An aspartate on a loop, close to a leucine-rich stretch of strand and helix, marks one face of the target, a tlde1 domain-containing protein from an unclassified Sphingomonas. The binder is a nanobody of 113 residues. Every structure and outcome here comes from computer prediction, and none has been tested at the bench.

Target sequence: MLLIQYYRRSGGLFLQQSDAKLPLGRGYSGTGSGRNNPDLSGVRNVGPIPSGRWLMRADVAASARFAKPVIGLEPLAGTATFGRSGFLVHGDNAAGDASRGCIVLSRGLRQVLSGLIAEGHDVLTVV

Starting nanobody: EVQLVESGGGVVQPGGSLRLSCVASRIISPYSFIAWYRQTPGNQRDWLATIFGGDPERYADSVKGRFTVSRDNAKNTVYLQMNSLRPEDTALYYCRDLLSKYWGQGTLVTVSS

Backbone model:
């Protein structure tokens, strides 16, 4: 079983298989006091993406403000969203403050996720 | 599907060096993600190093400064240069592409006096 995991506190992105764990890289989610702070995942426009299972959707038609690829995130059953919506995986800005809850990853990591989605691995577990 | 074959293992004394090779049937994308792991009997495979065309190479703390991963795209080969080897580096070494579903046979490194 292959699991794609994003850890809110560290920003770490991992690929977990039954007998190996592969660190893919790091990103961030949330802003200000909410940046990488799981305690604030319930706070709209501040905290990181809520924990749970999320369906990754490749090549979403996001606004022109985000360089491709942009990956949509839809909560799966049992994922508490606290009324928050519109989560993406997208690129950073020059200031390093591009998130109000979306996961910010490098272009290379977003391309890796797109490749995983294309191979049928489209569930992201946020921890 | 990319097939990866490990080679270059052997017996060396502590403090010695070895270079392992990971030969791919093809490395087509500059974004190919290749990682090295090792395994001792009865334990999980431990991640060691990653080479990935979009980002700098990464290393586990246990091997930083001693191991270097590199790539020769013309030969479809990724290398693991292992320096200052210690007895605890004795293991079966594997390389793996991100999308591979199977492990190869590995290449055995034995560090003993």
């Amino acid at each position: 079983m292959l699991l794609i995991q994003y850890y809110r506190r560290s920003g770490g992105l991992f690929l977990q298989q039954s007998d190996a764990k592969l660190p893919l890289g790091r990103g961030y989610s949330g802003t200000g006091s909410g940046r990488n702070n799981p305690d604030l995942s319930g706070v709209r426009n501040v905290g990181p993406i809520p924990s749970g299972r999320w369906l990754m959707r490749a090549d979403v038609a996001a606004s022109a403000r985000f360089a491709k690829p942009v990956i949509g995130l839809e909560p799966l059953a049992g994922t508490a969203t606290f009324g928050r919506s519109g989560f993406l995986v997208h690129g950073d800005n020059a200031a390093g403050d591009a998130s109000r809850g979306c996961i910010v990853l490098s272009r290379g990591l977003r391309q890796v996720l797109s490749g995983l989605i294309a191979e049928g691995h489209d569930v992201l577990t946020v921890v | 599907e990319v097939q990866l074959v490990e080679s270059g293992g052997g017996v060396v004394q502590p403090g010695g060096s070895l270079r392992l090779s990971c030969v791919a049937s093809r490395i087509i994308s500059p974004y190919s993600f290749i990682a090295w792991y090792r395994q001792t009997p009865g334990n999980q495979r431990d991640w060691l190093a990653t080479i990935f065309g979009g980002d700098p190479e990464r290393y586990a703390d246990s091997v930083k400064g001693r191991f270097t991963v590199s790539r020769d795209n013309a030969k479809n080969t990724v290398y693991l240069q292992m320096n200052s080897l210690r007895p605890e580096d004795t293991a079966l070494y594997y390389c793996r592409d991100l999308l591979s579903k199977y492990w190869g046979q590995g290449t055995l490194v034995t560090v003993s006096s």

Both chains are numbered sequentially, with no antibody numbering scheme. Changes are always in the binder, and each variant is built on and compared with the template, the best design so far. The starting nanobody cannot be placed on the target with confidence, so its residues have no known partners.

What does p.Lys101Gly do, removing a positively charged side chain from CDR3? Computed binding goes down, and the starting template stays. The variant's position is just as uncertain, so contacts offer no explanation.

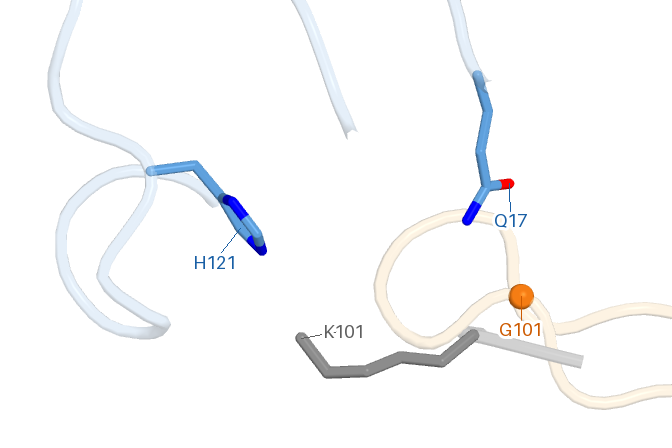
The p.Lys101Gly change near target Gln17 and His121, with the old side chain gray, the new one orange and target residues blue. The close-ups each come from a single predicted structure, whose polar contacts are dashed; a bond that most other predictions lack is treated as absent in the text.

How does p.Leu99Val fare, shortening a hydrophobic CDR3 residue? It is expected to reduce affinity and is dropped. Neither leucine nor valine can be assigned a partner.

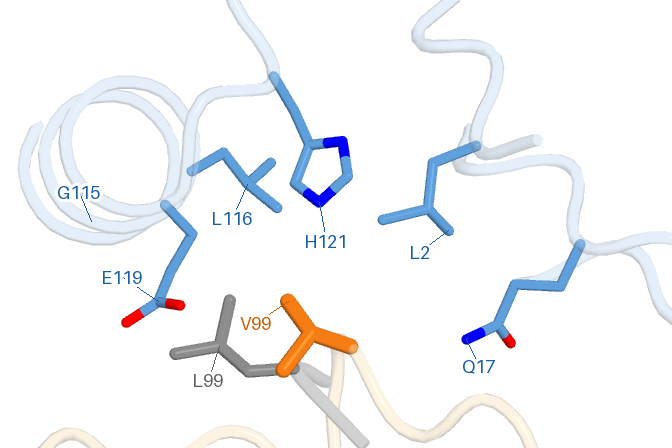
The p.Leu99Val change with target Leu2, Gln17, Leu116, Glu119 and His121.

What follows from p.Phe33Ser, which trades a CDR1 aromatic ring for a small polar group? Computed binding falls, and phenylalanine stays. Losing hydrophobic surface may matter, but there is no reliable pose to check this against.

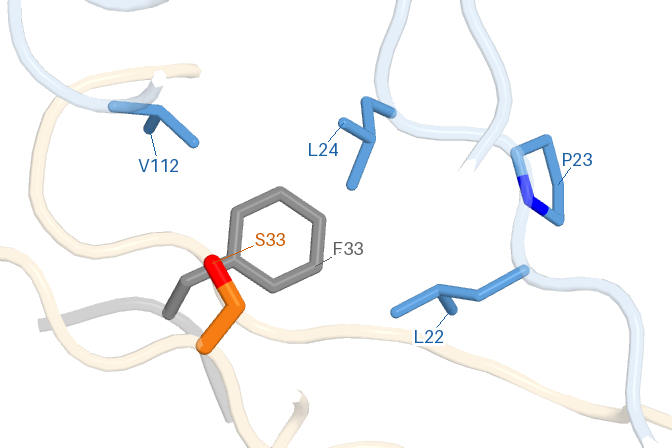
The p.Phe33Ser change with target Leu22, Pro23, Leu24 and Val112.

What happens with p.Asp55Trp, a large ring in place of a CDR2 acid? The change is expected to reduce affinity and is set aside. The binding mode remains unresolved, as does the cause.

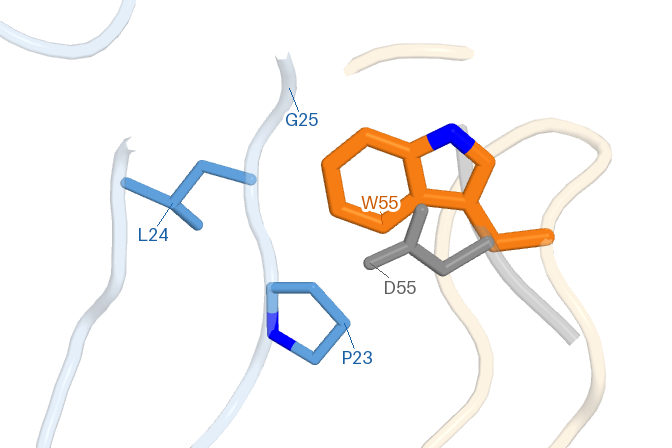
The p.Asp55Trp change with target Pro23, Leu24 and Gly25, the old binder laid onto the new pose.

Where does p.Tyr31Leu lead, making a CDR1 aromatic residue aliphatic? Computed binding goes down, leaving the template unchanged. The nanobody still finds no settled position.

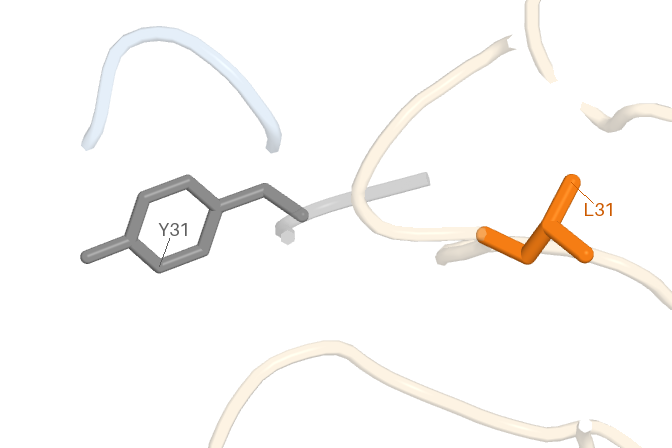
The p.Tyr31Leu change, the old binder laid onto the new pose, with no target residue near enough to draw.

What about p.Tyr31Asn, a small amide at the same position? This is expected to enhance affinity, and the variant becomes the template. An interface can now be described, yet Asn31 has no consistent partner in it. Any benefit may be indirect, perhaps through the shape of CDR1.

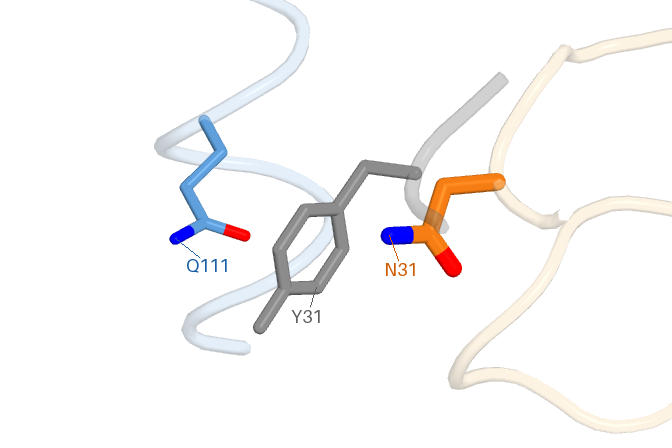
The p.Tyr31Asn change with target Gln111.

What is the effect of p.Asp55Asn, neutralizing an acid that only grazes target Ser106 and Leu109? Computed binding drops sharply, so aspartate is kept. The pose becomes uncertain again, a larger effect than such faint contacts explain.

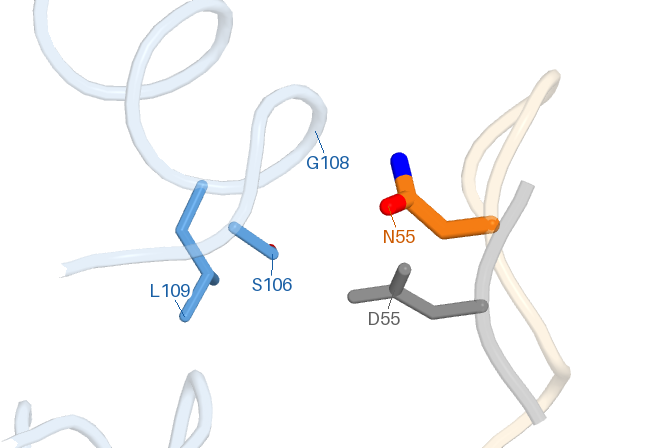
The p.Asp55Asn change with target Ser106, Gly108 and Leu109.

How does p.Phe33Ile/p.Arg58Ile/p.Arg96Leu compare? In the template, Phe33 rests on target Leu22 and Leu24. Arg58 in CDR2 lies against target Gly25, near the like charge of target Arg26, while Arg96 in CDR3 forms a salt bridge with target Asp19. The set is expected to reduce affinity greatly and is discarded. No dependable pose remains. Losing the salt bridge or the ring could outweigh any relief from repulsion, but the changes cannot be judged separately.

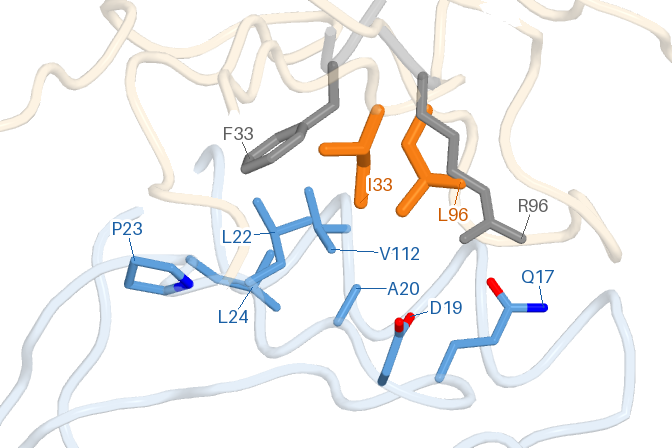
The p.Phe33Ile and p.Arg96Leu changes with target Gln17, Asp19, Ala20, Leu22 and Leu24.

What does p.Asp55Met bring, putting a flexible hydrophobic chain where aspartate brushes target Ser106 and Leu109? Computed binding goes down, and the template holds. Again the pose is lost. Tryptophan, asparagine and methionine have all trailed aspartate, which hints that its charge helps these early designs, though no contact shows how.

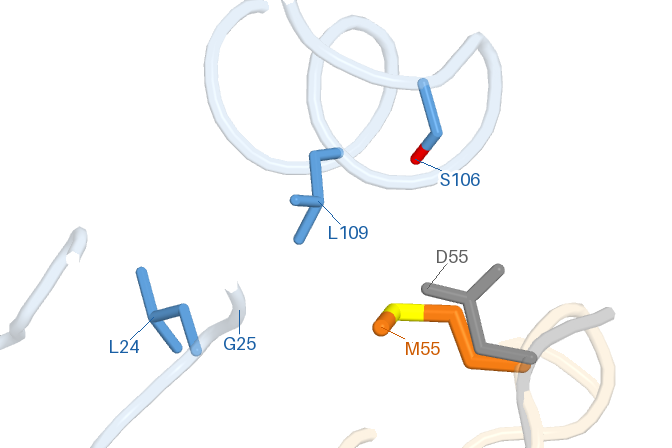
The p.Asp55Met change with target Leu24, Gly25, Ser106 and Leu109, the variant laid onto the earlier pose.

What comes of p.Phe33Arg/p.Phe52Gly/p.Ser100Thr? Phe33 covers target Leu22 and Leu24, Phe52 in CDR2 leans on Gly108 and Val112 of the target helix, and Ser100 in CDR3 skims target Gln17. Computed binding falls steeply, and none of the changes is kept. The variant cannot be docked reliably. Removing both rings and bringing a charge toward leucines plausibly spoils the hydrophobic contact, although no single change is isolated.

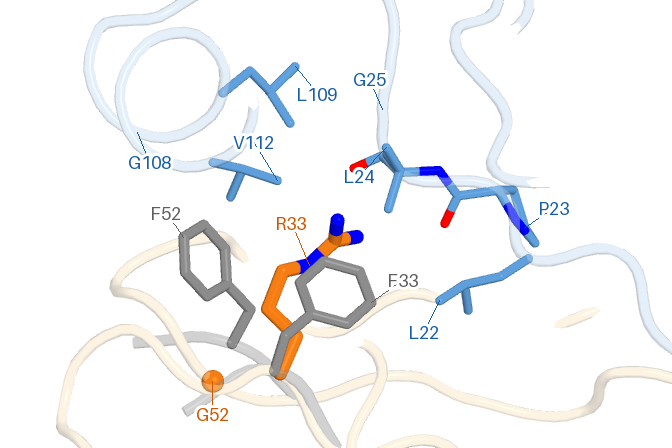
The p.Phe33Arg and p.Phe52Gly changes with target Leu22, Leu24, Gly108 and Val112, the variant laid onto the earlier pose.

What results from p.Pro56Phe/p.Leu98Phe/p.Leu99Gln? Pro56 in CDR2 has no regular partner, while in CDR3 Leu98 contacts target Leu15 and Leu116, and Leu99 contacts target Glu119. Together they are expected to enhance affinity, and this variant is the new template.

The nanobody shifts on the target. Phe56 now meets target Leu109 and Val112. Phe98 spreads over target Leu2, Gln17, Ala20, Lys21 and Leu22, with a backbone hydrogen bond to Gln17, and Gln99 lightly touches target Gln17 and His121. Binder Asn31 gains a hydrogen bond to target Glu119 and Phe33 reaches target Leu15, while binder Arg45 loses its salt bridge to Asp19 and Phe52 leaves Gly108. The new rings probably bury more nonpolar surface, but the credit belongs to the set.

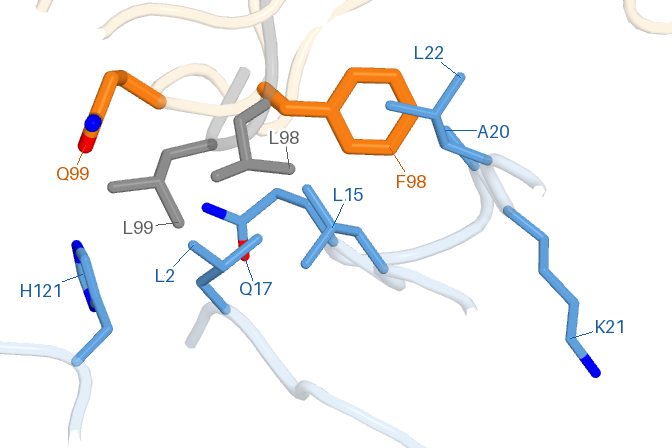
The p.Leu98Phe and p.Leu99Gln changes with target Leu2, Leu15, Gln17, Ala20, Leu22 and His121, the old binder laid onto the new pose.

Where does p.Ala35Ser/p.Arg58Ile/p.Arg96Thr leave things? Ala35 in CDR1 just reaches target Leu22, and Arg58 hydrogen-bonds to the backbone of target Leu24. Arg96 pairs with target Asp19, bonds to the Gln17 backbone and lies against Ala20. Computed binding is about level, so the template stays.

Ser35 and Thr96 make no lasting contact, whereas Ile58 settles against target Leu22 and Leu24. Binder Phe56 adds target Gly108 and Gln99 adds Leu2, but framework Tyr37 and Trp103 lose hydrogen bonds to the target's Lys21 backbone and Asp19, respectively. Hydrophobic gains may offset polar losses. Either way, the Arg96 salt bridge is not indispensable in this combination.

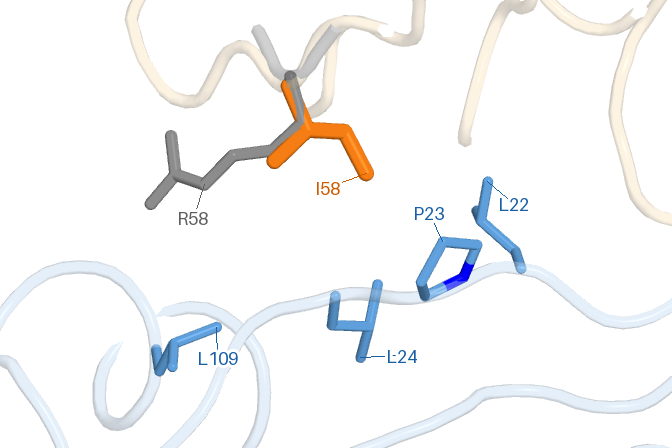
The p.Arg58Ile change with target Leu22, Pro23, Leu24 and Leu109.

What does p.Phe33Leu do to a position whose ring now touches target Leu15, Leu22, Leu24, Val112 and Leu116? Computed binding goes up markedly, and the variant takes over as template. Leu33 keeps the strand leucines, Leu15, Leu22 and Leu24, and gives up the helix residues. Binder Arg45 regains its salt bridge with target Asp19, Phe52 reaches Gln111 and Phe56 reaches Gly108, though Arg58 loses its backbone bond. A smaller side chain that is still hydrophobic, unlike the earlier serine, may let the surrounding residues seat better.

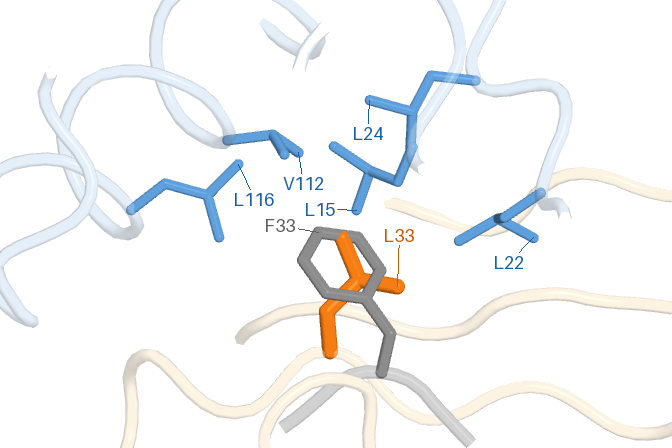
The p.Phe33Leu change with target Leu15, Leu22, Leu24, Val112 and Leu116.

How does p.Phe56Asn perform, replacing the ring that lies on target Gly108, Leu109 and Val112? It is expected to reduce affinity substantially and is not adopted. Asn56 only grazes target Gly108 and Gln111. Farther off, binder Ser29 and Asn31 lose contacts with target Glu119, and Arg96 loses its bond to the Gln17 backbone. A short amide probably cannot cover this nonpolar helix face, and the loosening seems to spread.

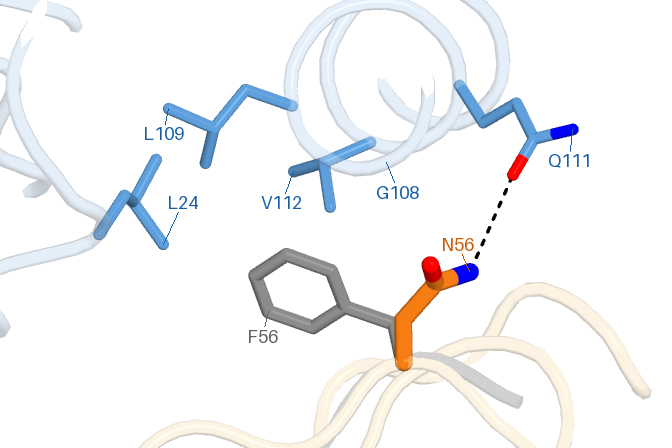
The p.Phe56Asn change with target Gly108, Leu109, Gln111 and Val112.

What difference does p.Thr50Ala make, trimming a CDR2 residue that sits against target Leu22? Computed binding hardly moves, and threonine is retained. Alanine still contacts Leu22, suggesting that a small side chain suffices. New contacts from binder Phe56 and Arg58 to target Leu24, and from Arg96 to Ala20, bring no clear gain.

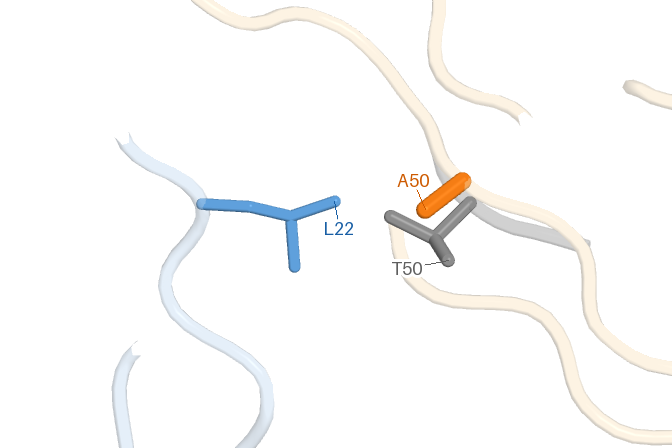
The p.Thr50Ala change with target Leu22.

What about p.Phe56Leu, an aliphatic substitute for the ring on target Gly108, Leu109 and Val112? Computed binding goes down a long way, so Phe56 stays. Leu56 makes only glancing contact with Gly108 and Val112. Binder Leu33 gains target Val112 and Arg58 bonds to the Leu24 backbone, without making up the loss. Hydrophobicity alone appears insufficient: glycine leaves a flat spot on a helix, which a broad ring may cover better than either leucine or asparagine.

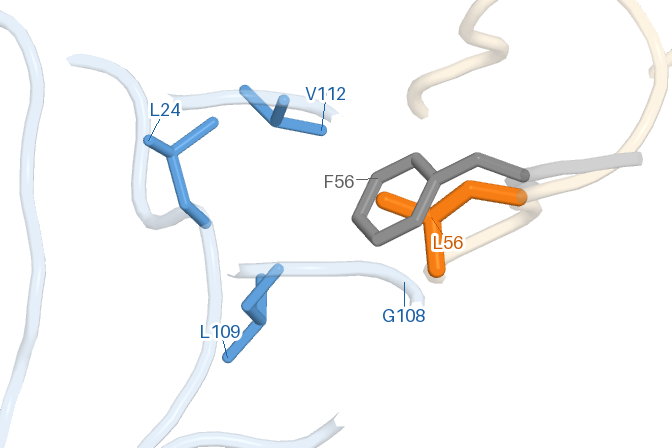
The p.Phe56Leu change with target Leu24, Gly108, Leu109 and Val112.

What happens with p.Asn31Gly/p.Phe56Asn/p.Ser100Thr? Asn31 lies against target Gly115 and Glu119, Phe56 occupies its helix patch, and Ser100 brushes target Gln17. The combination is expected to reduce affinity greatly, and the template stands. Gly31 has no stable contact, Asn56 skims target Gly108 and Gln111, and Thr100 behaves like serine. Binder Phe52 loses target Gln111 and Gln99 loses Glu119, while Arg58, Arg96 and Lys101 gain contacts elsewhere. Because p.Phe56Asn is very costly alone, it could account for the result, leaving the other changes unjudged.

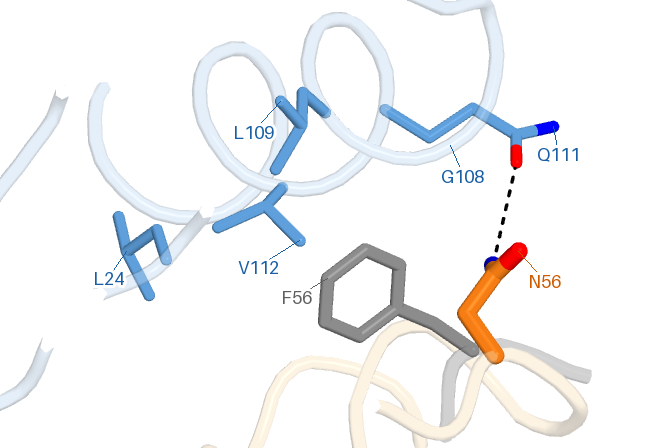
The p.Phe56Asn change from this combination, with target Gly108, Leu109, Gln111 and Val112.

How does p.Asp55Asn fare on this template, where the aspartate forms a salt bridge with target Arg107? Computed binding is essentially unchanged, and aspartate stays. Asn55 has no steady partner, so the bridge seems to add little. The same change was very costly earlier, perhaps because that less developed interface was easier to upset.

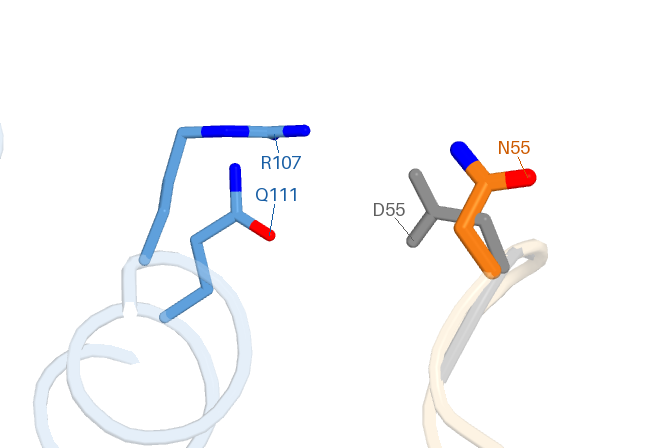
The p.Asp55Asn change with target Arg107 and Gln111.

The best design overall is p.Tyr31Asn/p.Phe33Leu/p.Pro56Phe/p.Leu98Phe/p.Leu99Gln. Its computed binding is far above that of the starting nanobody, and its interface is predicted with confidence.

Final sequence: EVQLVESGGGVVQPGGSLRLSCVASRIISPNSLIAWYRQTPGNQRDWLATIFGGDFERYADSVKGRFTVSRDNAKNTVYLQMNSLRPEDTALYYCRDFQSKYWGQGTLVTVSS

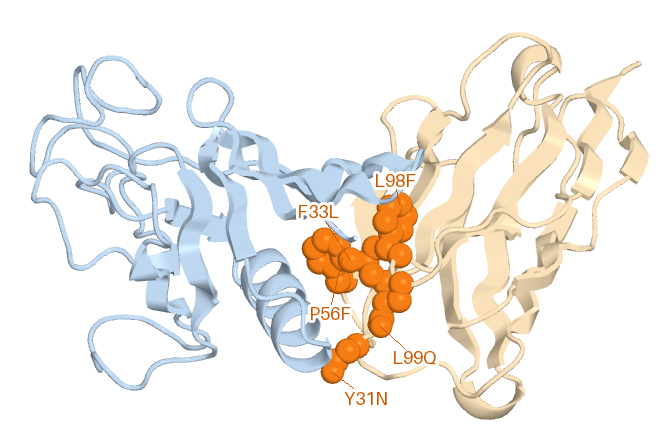
The final complex, with the target pale blue, the binder pale orange and the side chains that differ from the start as orange spheres.

What, then, does this target want from a binder? The predictions favor hydrophobic cover fitted to its strands and helix. The clearest preferences are leucine at binder position 33, against target Leu15, Leu22 and Leu24, and phenylalanine at 56, over target Gly108, Leu109 and Val112. Binder Phe52 extends the helix contact to Gln111 and Gly115, Phe98 covers target Leu15 and Ala20 to Leu22, and framework Trp47 meets Leu22 and Pro23, though none of these three is tested alone. At position 50, threonine and alanine serve about equally.

Polar partners complete the modelled interface. Binder Arg45, Arg96 and Trp103 gather around target Asp19, Tyr37 bonds to the Lys21 backbone, and Ser29, Asn31 and Gln99 meet target Glu119. Asparagine is favored over tyrosine or leucine at 31, while the charge at 55 looks optional in the final design. The predictions argue against leucine or asparagine at 56, against serine at 33, and against assuming that a larger side chain with more contacts is the better fit.